Designing a minibinder for ribosomal protein uS15

The target is small ribosomal subunit protein uS15 from unclassified Elusimicrobiota.

Target sequence: MAITKEAKKTIIDEYRANPKDSGSSAVQIAILTRQIENLANHFKAASKDYASRQGLLKMVSRRKQLLNYLKKSSPERYQQIIQKLDLRK

Starting binder: DDDDEDDAITDRDIEILLKILISRLKAEGGGGSKKFIKRVKKYRRKFRKNKKMSSKEKYKRFLKFLKRLEKVVEDPDVKELIELAIEIVEVLLS

Modelled complex:
């Protein structure tokens, strides 16, 4: 995991639907988005780190799966997350 | 479940990869690198501005661009980054 406990906590607080929610699809999508960005920036200096490369691909695939699930299960929430995370330009 | 152009395809990852590619091409420092940087920047601008093309079609064209770029780039570190970008786009299109 490439993010701090404080950054993760901030993301959970920002994206949770209620105070008890720490593992919802929206929270997971937000955490994955930060992890993907941090890891992608890692490749500015370490293009040959194949283990991290596979990890990045897994995170992108997982986020796509969660986004597809959220789009079907809660389209309003999906639109809010897409907009808030600026995932489509 | 059928995928169409409304599938959860994200533009943000491609923007990050384009920034990384530009940064690495600049670090290369050669005159040939400036030519590739101009091509990447031009593609990035077109990618963002074309609102008539579906996201799926945009990524299919981006994939072809990346494969062409990979063939002409000599720096192995830049080649690896282009391969990563190709793999990410393939995941997004799958």

None of these binders has been made or tested, and every structure and binding outcome here is a computed prediction.

1. Q: The first design makes Ala8Gly, Tyr59Leu and Leu81Arg. Ala8 contacts target Leu67 and Asn68, Tyr59 has no lasting contact, and Leu81 rests on target Phe43 and Ser47. True or false: predicted binding falls below the starting baseline. A: False; it improves, and this becomes the baseline. Arg81 hydrogen-bonds to target Ser47 and the Phe43 and Ala45 backbone, while binder Ile9 gains target Leu85. A long polar side chain may suit this helix end, though no substitution is tested alone.

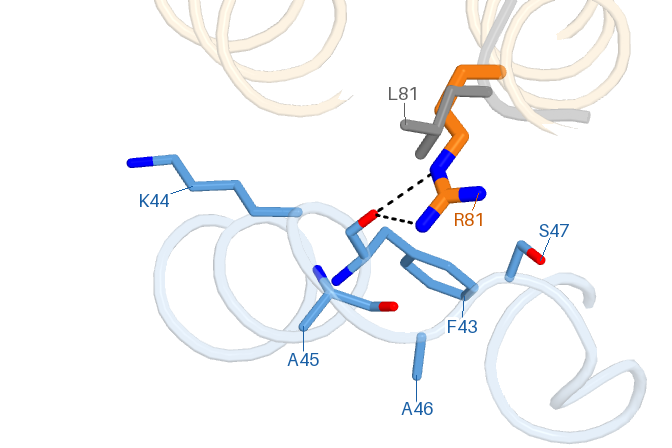
Leu81Arg beside target Phe43, Ala45 and Ser47, with the old side chain gray, the new one orange and target residues blue. Each close-up shows one of several predicted models, with close polar atoms joined by dashes; some don't hold up in repeat predictions, and the text doesn't count them.

2. Q: Ile9 lies against target Leu67, Ile82 and Leu85, Asp13 forms a salt bridge with target Arg63, Lys19 grazes target Lys44, and Glu80 hydrogen-bonds to target Ser47. Are Ile9Leu, Asp13Asn, Lys19Ile and Glu80Asn harmful or helpful? A: Very harmful, the prediction suggests. No reliable complex emerges, leaving the cause unclear. Removing two acids may weaken attraction to this basic target.

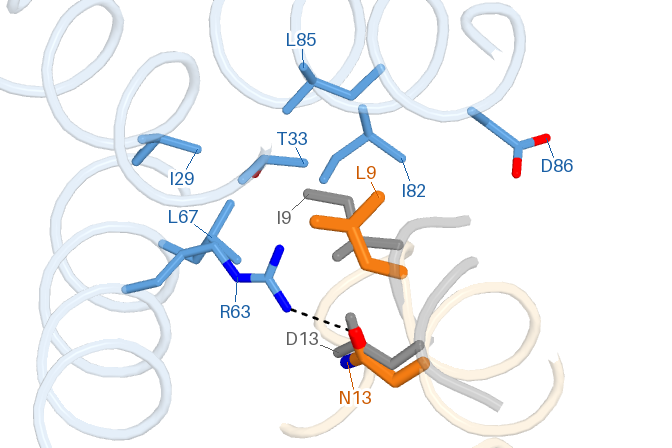
Ile9Leu and Asp13Asn near target Arg63, Leu67, Ile82 and Leu85.

3. Q: What is the expected outcome of Asp7Met, Arg81Val, Leu93Val and Ser94Val? Asp7 touches target Ile82, Arg81 holds the target's Phe43 to Ser47 stretch, and Leu93 and Ser94 adjoin target Lys64. A: Binding is predicted to be much weaker. Met7 and Val93 make no lasting contact, and Val81 merely brushes target Ser47. Valine may be too short and nonpolar to replace the arginine.

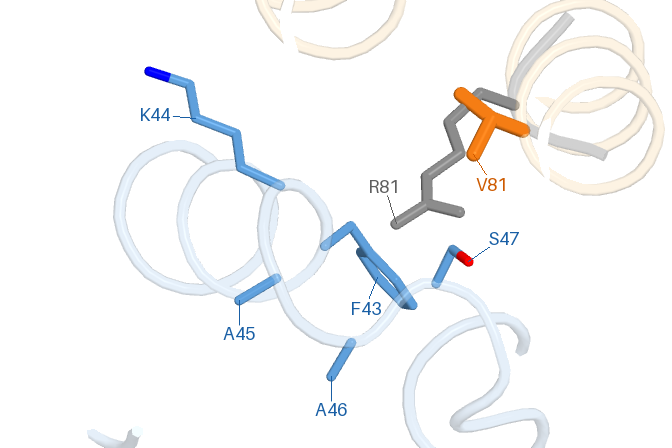
Arg81Val beside target Phe43, Ala45 and Ser47.

4. Q: Glu5 skims target Lys71, Asp13 pairs with target Arg63, Glu87 pairs with target Arg53, and Ser94's backbone bonds to target Lys64. True or false: Glu5Trp, Asp13Gln, Glu87Val and Ser94Glu lower predicted binding. A: True, and by a lot. The binder cannot be placed with confidence. Giving up both salt bridges together is a plausible cause.

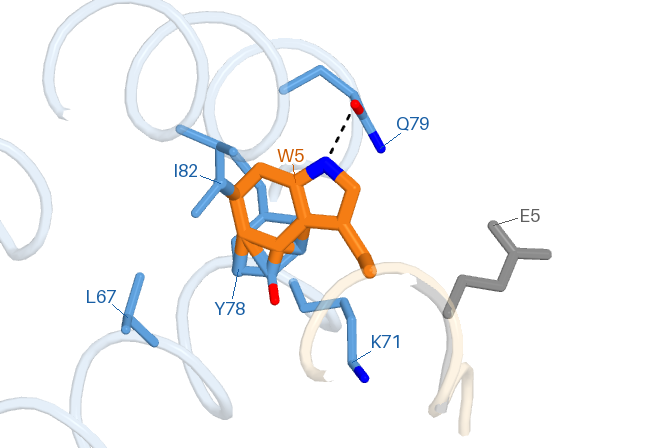
Glu5Trp near target Lys71, Tyr78 and Gln79.

5. Q: Are Lys51Leu, Glu83Ser and Glu87Phe harmful or helpful? Lys51 and Glu83 lightly touch target Arg88 and Arg53 respectively, while Glu87 pairs with Arg53 and leans on target Leu57. A: Apparently very harmful, with no dependable binding mode predicted. Phenylalanine cannot balance the arginine's charge, which hints that binder position 87 needs an acid.

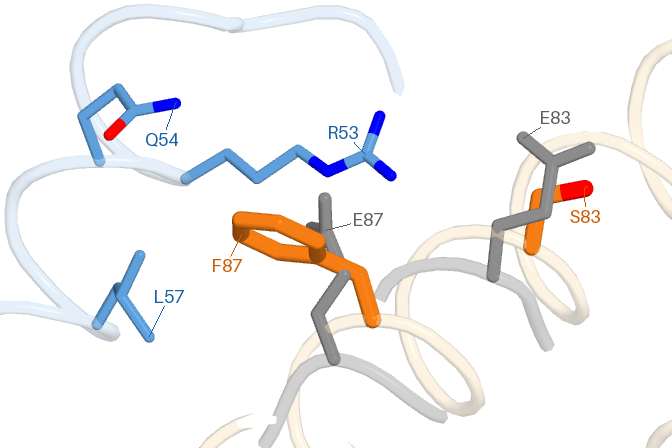
Glu87Phe and Glu83Ser near target Arg53 and Leu57.

6. Q: Glu5 and Lys19 graze target Lys71 and Lys44 respectively, Asp11 has no lasting partner, and Ile20 sits on target Ala40. What should we expect from Glu5Leu, Asp11Glu, Lys19Val and Ile20Leu? A: Diminished binding is predicted. Val19 settles against target Lys44 and Leu20 reaches target Phe43, but binder Leu84 loses Phe43 and binder Arg24 approaches the like-charged target Lys48. These shifts may outweigh the gains.

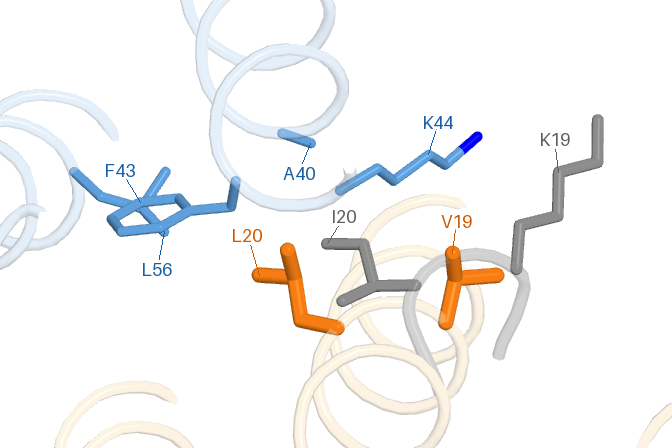
Ile20Leu and Lys19Val near target Ala40, Phe43 and Lys44.

7. Q: Ile20 contacts target Ala40, Lys58 has no regular partner, and Val91 covers target Val60 and Ser61. True or false: with Ile20Gly, Lys58Glu and Val91His, predicted binding drops. A: True, steeply, and the complex becomes uncertain. Glycine removes a hydrophobic contact and tends to loosen helices, while histidine may be too polar for its spot.

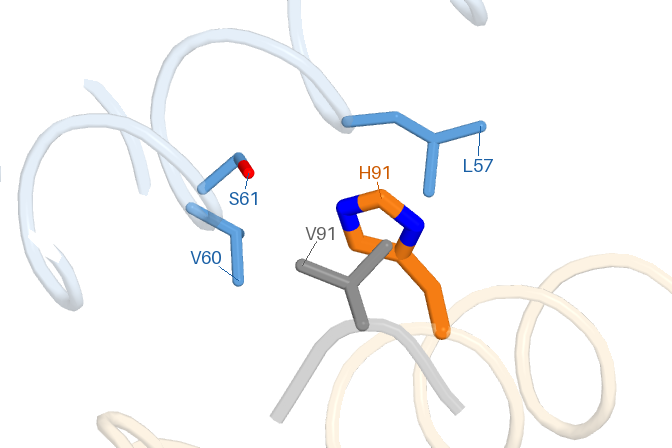
Val91His beside target Leu57, Val60 and Ser61.

8. Q: Asp11 has no lasting contact, Ser23 meets target Lys44, and Glu83 brushes target Arg53. Are Asp11Ser, Ser23Ala and Glu83Ile harmful or helpful? A: Helpful, according to the prediction, and all three enter the baseline. The contacts stay essentially the same and do not explain the gain. Alanine may steady the binder's first helix.

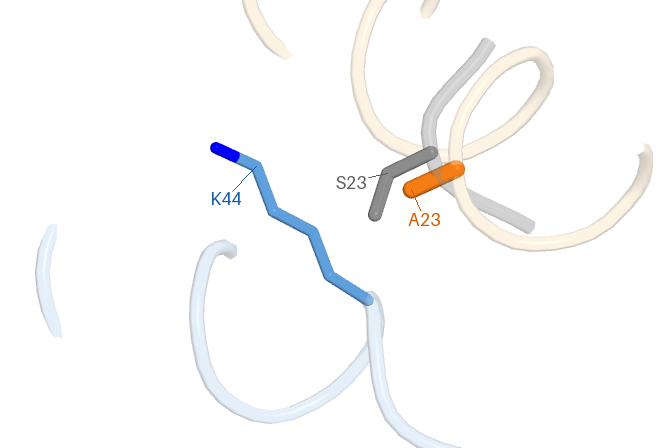
Ser23Ala beside target Lys44.

9. Q: What is the expected outcome of Asp7Ile, Asp13Trp and Leu93Trp? Asp7 hydrogen-bonds to target Tyr78 and touches target Ile82, Asp13 pairs with target Arg63, and Leu93 skims target Lys64. A: Computed binding is far weaker. No trustworthy arrangement is found. Tryptophan may be too bulky at binder position 13, and Ile7 cannot supply the side-chain hydrogen bond.

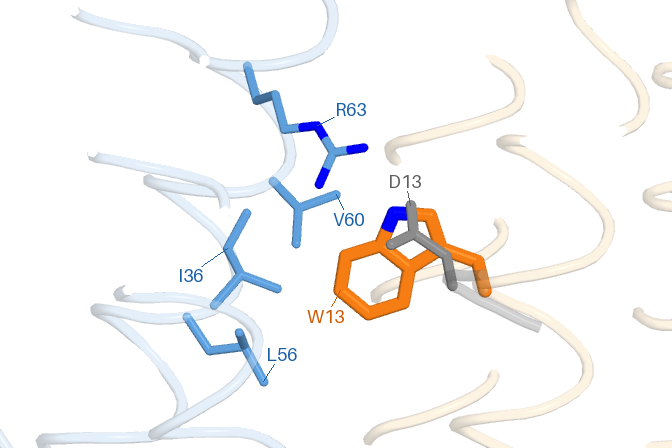
Asp13Trp near target Ile36, Val60 and Arg63.

10. Q: Gly8 grazes target Asp86, Asp13 pairs with target Arg63, and Ser94's backbone bonds to target Lys64. True or false: Gly8Ser, Asp13Ala and Ser94Asp reduce predicted binding. A: True, sharply. With no credible complex to inspect, one guess is that alanine surrenders the salt bridge and is too small to offer anything in exchange.

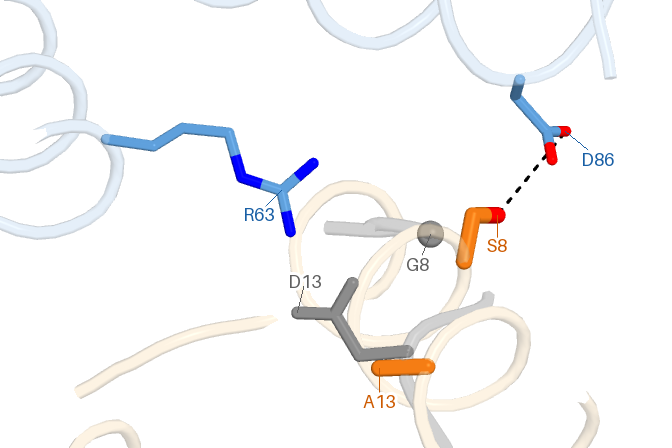
Gly8Ser and Asp13Ala near target Arg63 and Asp86.

11. Q: Are Ile9Ser, Arg12Glu, Lys19Trp and Arg24Met harmful or helpful? Ile9 lies on target Leu67, Ile82 and Leu85, and Arg12 pairs with target Glu37. Lys19 brushes target Lys44, and Arg24 bonds to the target's Ala45 backbone. A: Severely harmful in the prediction, which settles on no clear placement. Ser9 probably abandons a hydrophobic patch, while Glu12 would face a like charge.

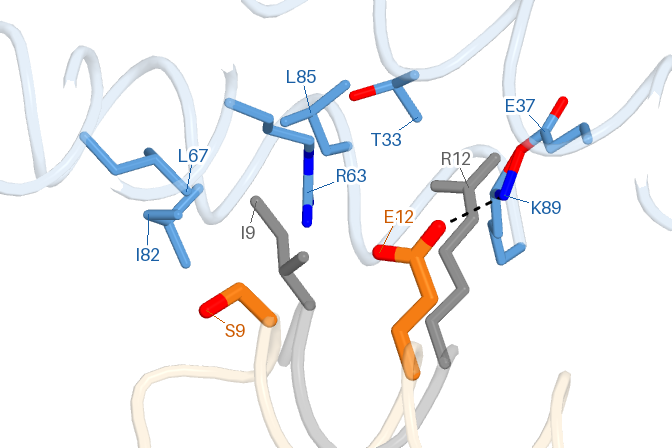
Arg12Glu and Ile9Ser near target Glu37, Leu67, Ile82 and Leu85.

12. Q: Glu80 skims target Lys48 and Tyr50, Arg81 bonds to the target's Phe43 and Ala45 backbone, and Leu92 rests on target Val60. What is expected from Glu80Ala, Arg81His and Leu92Ile? A: Modelled binding is diminished. Ile92 keeps its contacts, but His81 only grazes target Phe43 and Ser47, and binder Val91 loses its backbone bond to target Lys64. Histidine may lack the reach needed here.

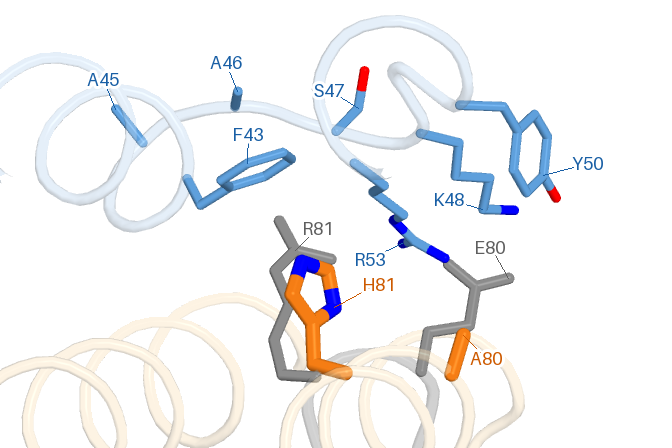
Arg81His and Glu80Ala near target Phe43, Ser47, Tyr50 and Arg53.

13. Q: Asp7 contacts target Tyr78 and Ile82, Arg81 bonds to the target backbone, and Ile88 covers target Leu56, Leu57 and Val60. True or false: Asp7Pro, Arg81Lys and Ile88Val weaken predicted binding. A: False; it is about the same, and the baseline stays. Pro7 keeps target Ile82, Val88 loses Leu56, and Lys81 lies against Phe43 without the hydrogen bonds. Length and positive charge may matter more at binder position 81 than those bonds.

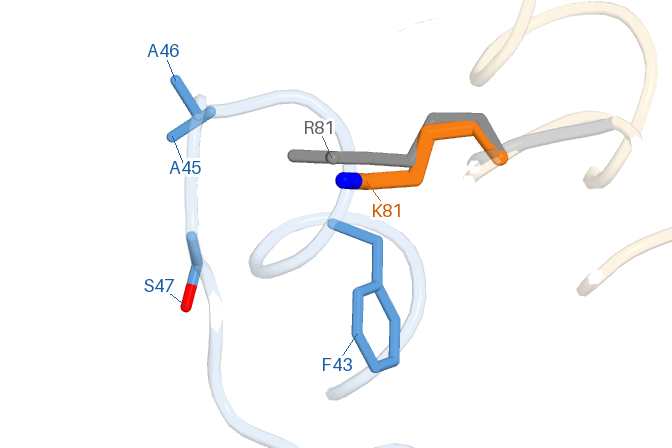
Arg81Lys beside target Phe43, Ala45 and Ser47.

14. Q: Asp3 has no lasting partner, Lys19 grazes target Lys44, and Val91 covers target Val60 and Ser61. Are Asp3Pro, Lys19Ala and Val91Ile harmful or helpful? A: Helpful in the model, giving a new baseline. Ile91 and binder Leu84 now also reach target Leu57. Fuller hydrophobic packing may contribute, as may removing a positive charge near target Lys44.

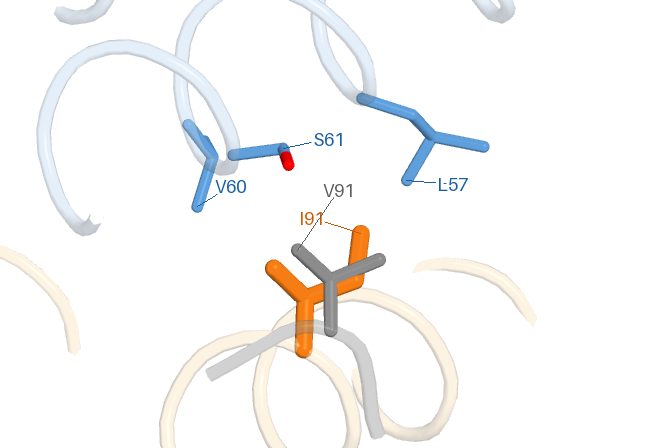
Val91Ile beside target Leu57, Val60 and Ser61.

15. Q: What is the expected outcome of Arg12Leu, Arg24Met, Ile83Asp and Leu93Asp? Arg12 pairs with target Glu37 and bonds to the target's Leu85 backbone, while Arg24 holds target Lys44 to Ala46. Ile83 and Leu93 brush target Arg53 and Lys64 respectively. A: Predicted binding is much weaker. Leu12 retains only nonpolar contact with Glu37, and the other new residues have no lasting partners. Losing the arginines' polar anchors is the likeliest explanation.

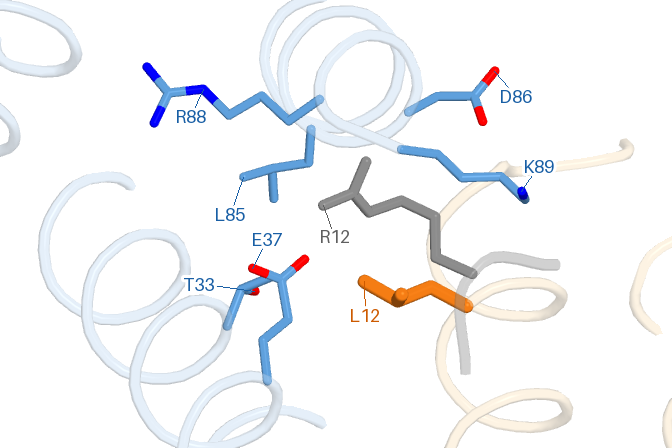
Arg12Leu near target Glu37, Leu85 and Lys89.

16. Q: Glu5 skims target Gln79, Ile20 sits on target Ala40 and Phe43, Glu87 pairs with target Arg53, and Leu92 rests on target Val60. True or false: Glu5Asp, Ile20Tyr, Glu87Leu and Leu92Asn lower predicted binding. A: True, greatly, leaving no convincing complex. Tyr20 may crowd its site, Leu87 cannot form the salt bridge, and Asn92 is a polar substitute at a hydrophobic contact.

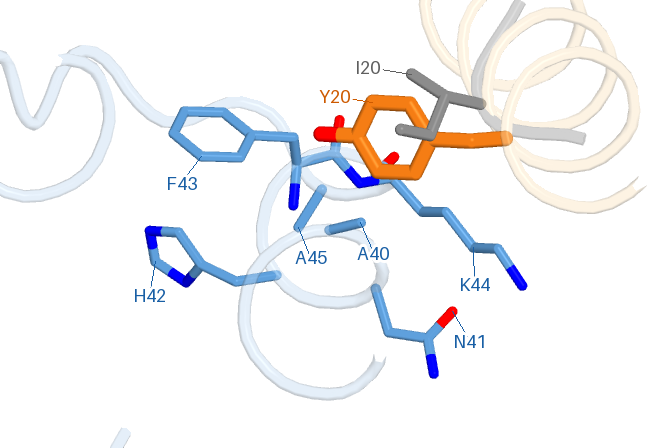
Ile20Tyr, laid onto the baseline's pose, near target Ala40, Phe43 and Lys44.

17. Q: Asp13 pairs with target Arg63, Ile20 sits on target Ala40 and Phe43, Arg39 has no regular contact, and Glu87 pairs with target Arg53. Are Asp13Leu, Ile20Val, Arg39Gln and Glu87Asp harmful or helpful? A: Helpful, the prediction indicates, and they are kept. Leu13 meets target Ile36, Val20 contacts target Phe43 and Lys44, and Asp87 preserves its salt bridge. Binder Ile9 and Ile16 gain target Arg63 and Ala40 respectively. The salt bridge at binder position 13 thus seems replaceable, perhaps by well-fitted hydrophobic contact.

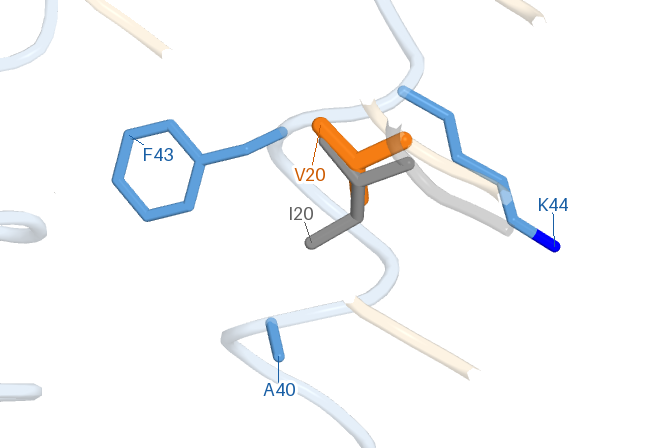
Ile20Val beside target Ala40, Phe43 and Lys44.

Design 17 is the best overall, combining its substitutions with those of designs 1, 8 and 14. Its modelled interface is confident, and it is predicted to bind far better than the starting binder.

Final binder: DDPDEDDGITSRLIEILLAVLIARLKAEGGGGSKKFIKQVKKYRRKFRKNKKMSSKEKLKRFLKFLKRLEKVVEDPDVKERIILAIDIVEILLS

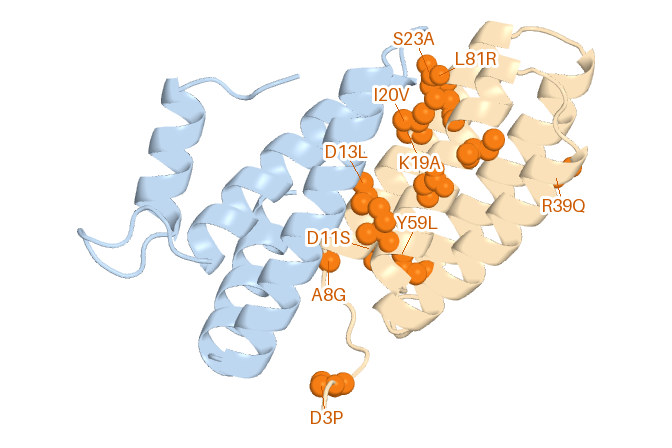
The final complex, with the target pale blue, the binder pale orange and side chains that differ from the start as orange spheres.

The predictions favor a binder that presents aliphatic side chains on two helices. In its first helix, Ile9 meets target Ile82 and Leu85, Leu13 meets Ile36, and Ile16 and Val20 cover the target from Glu37 to Lys44. In its fourth, Leu84, Ile88, Ile91 and Leu92 cover target Phe43, Leu56, Leu57 and Val60.

Around this core, the predictions favor arginine at binder position 12 for target Glu37, arginine at 24 and a long basic residue at 81 for the target's Phe43 to Ala46 stretch, and an acid at 87 for target Arg53. They disfavor designs that remove these charges, put polar residues at binder positions 9, 91 or 92, or place very small or bulky aromatic residues at 13 or 20. Since substitutions always came in groups, each preference remains an inference.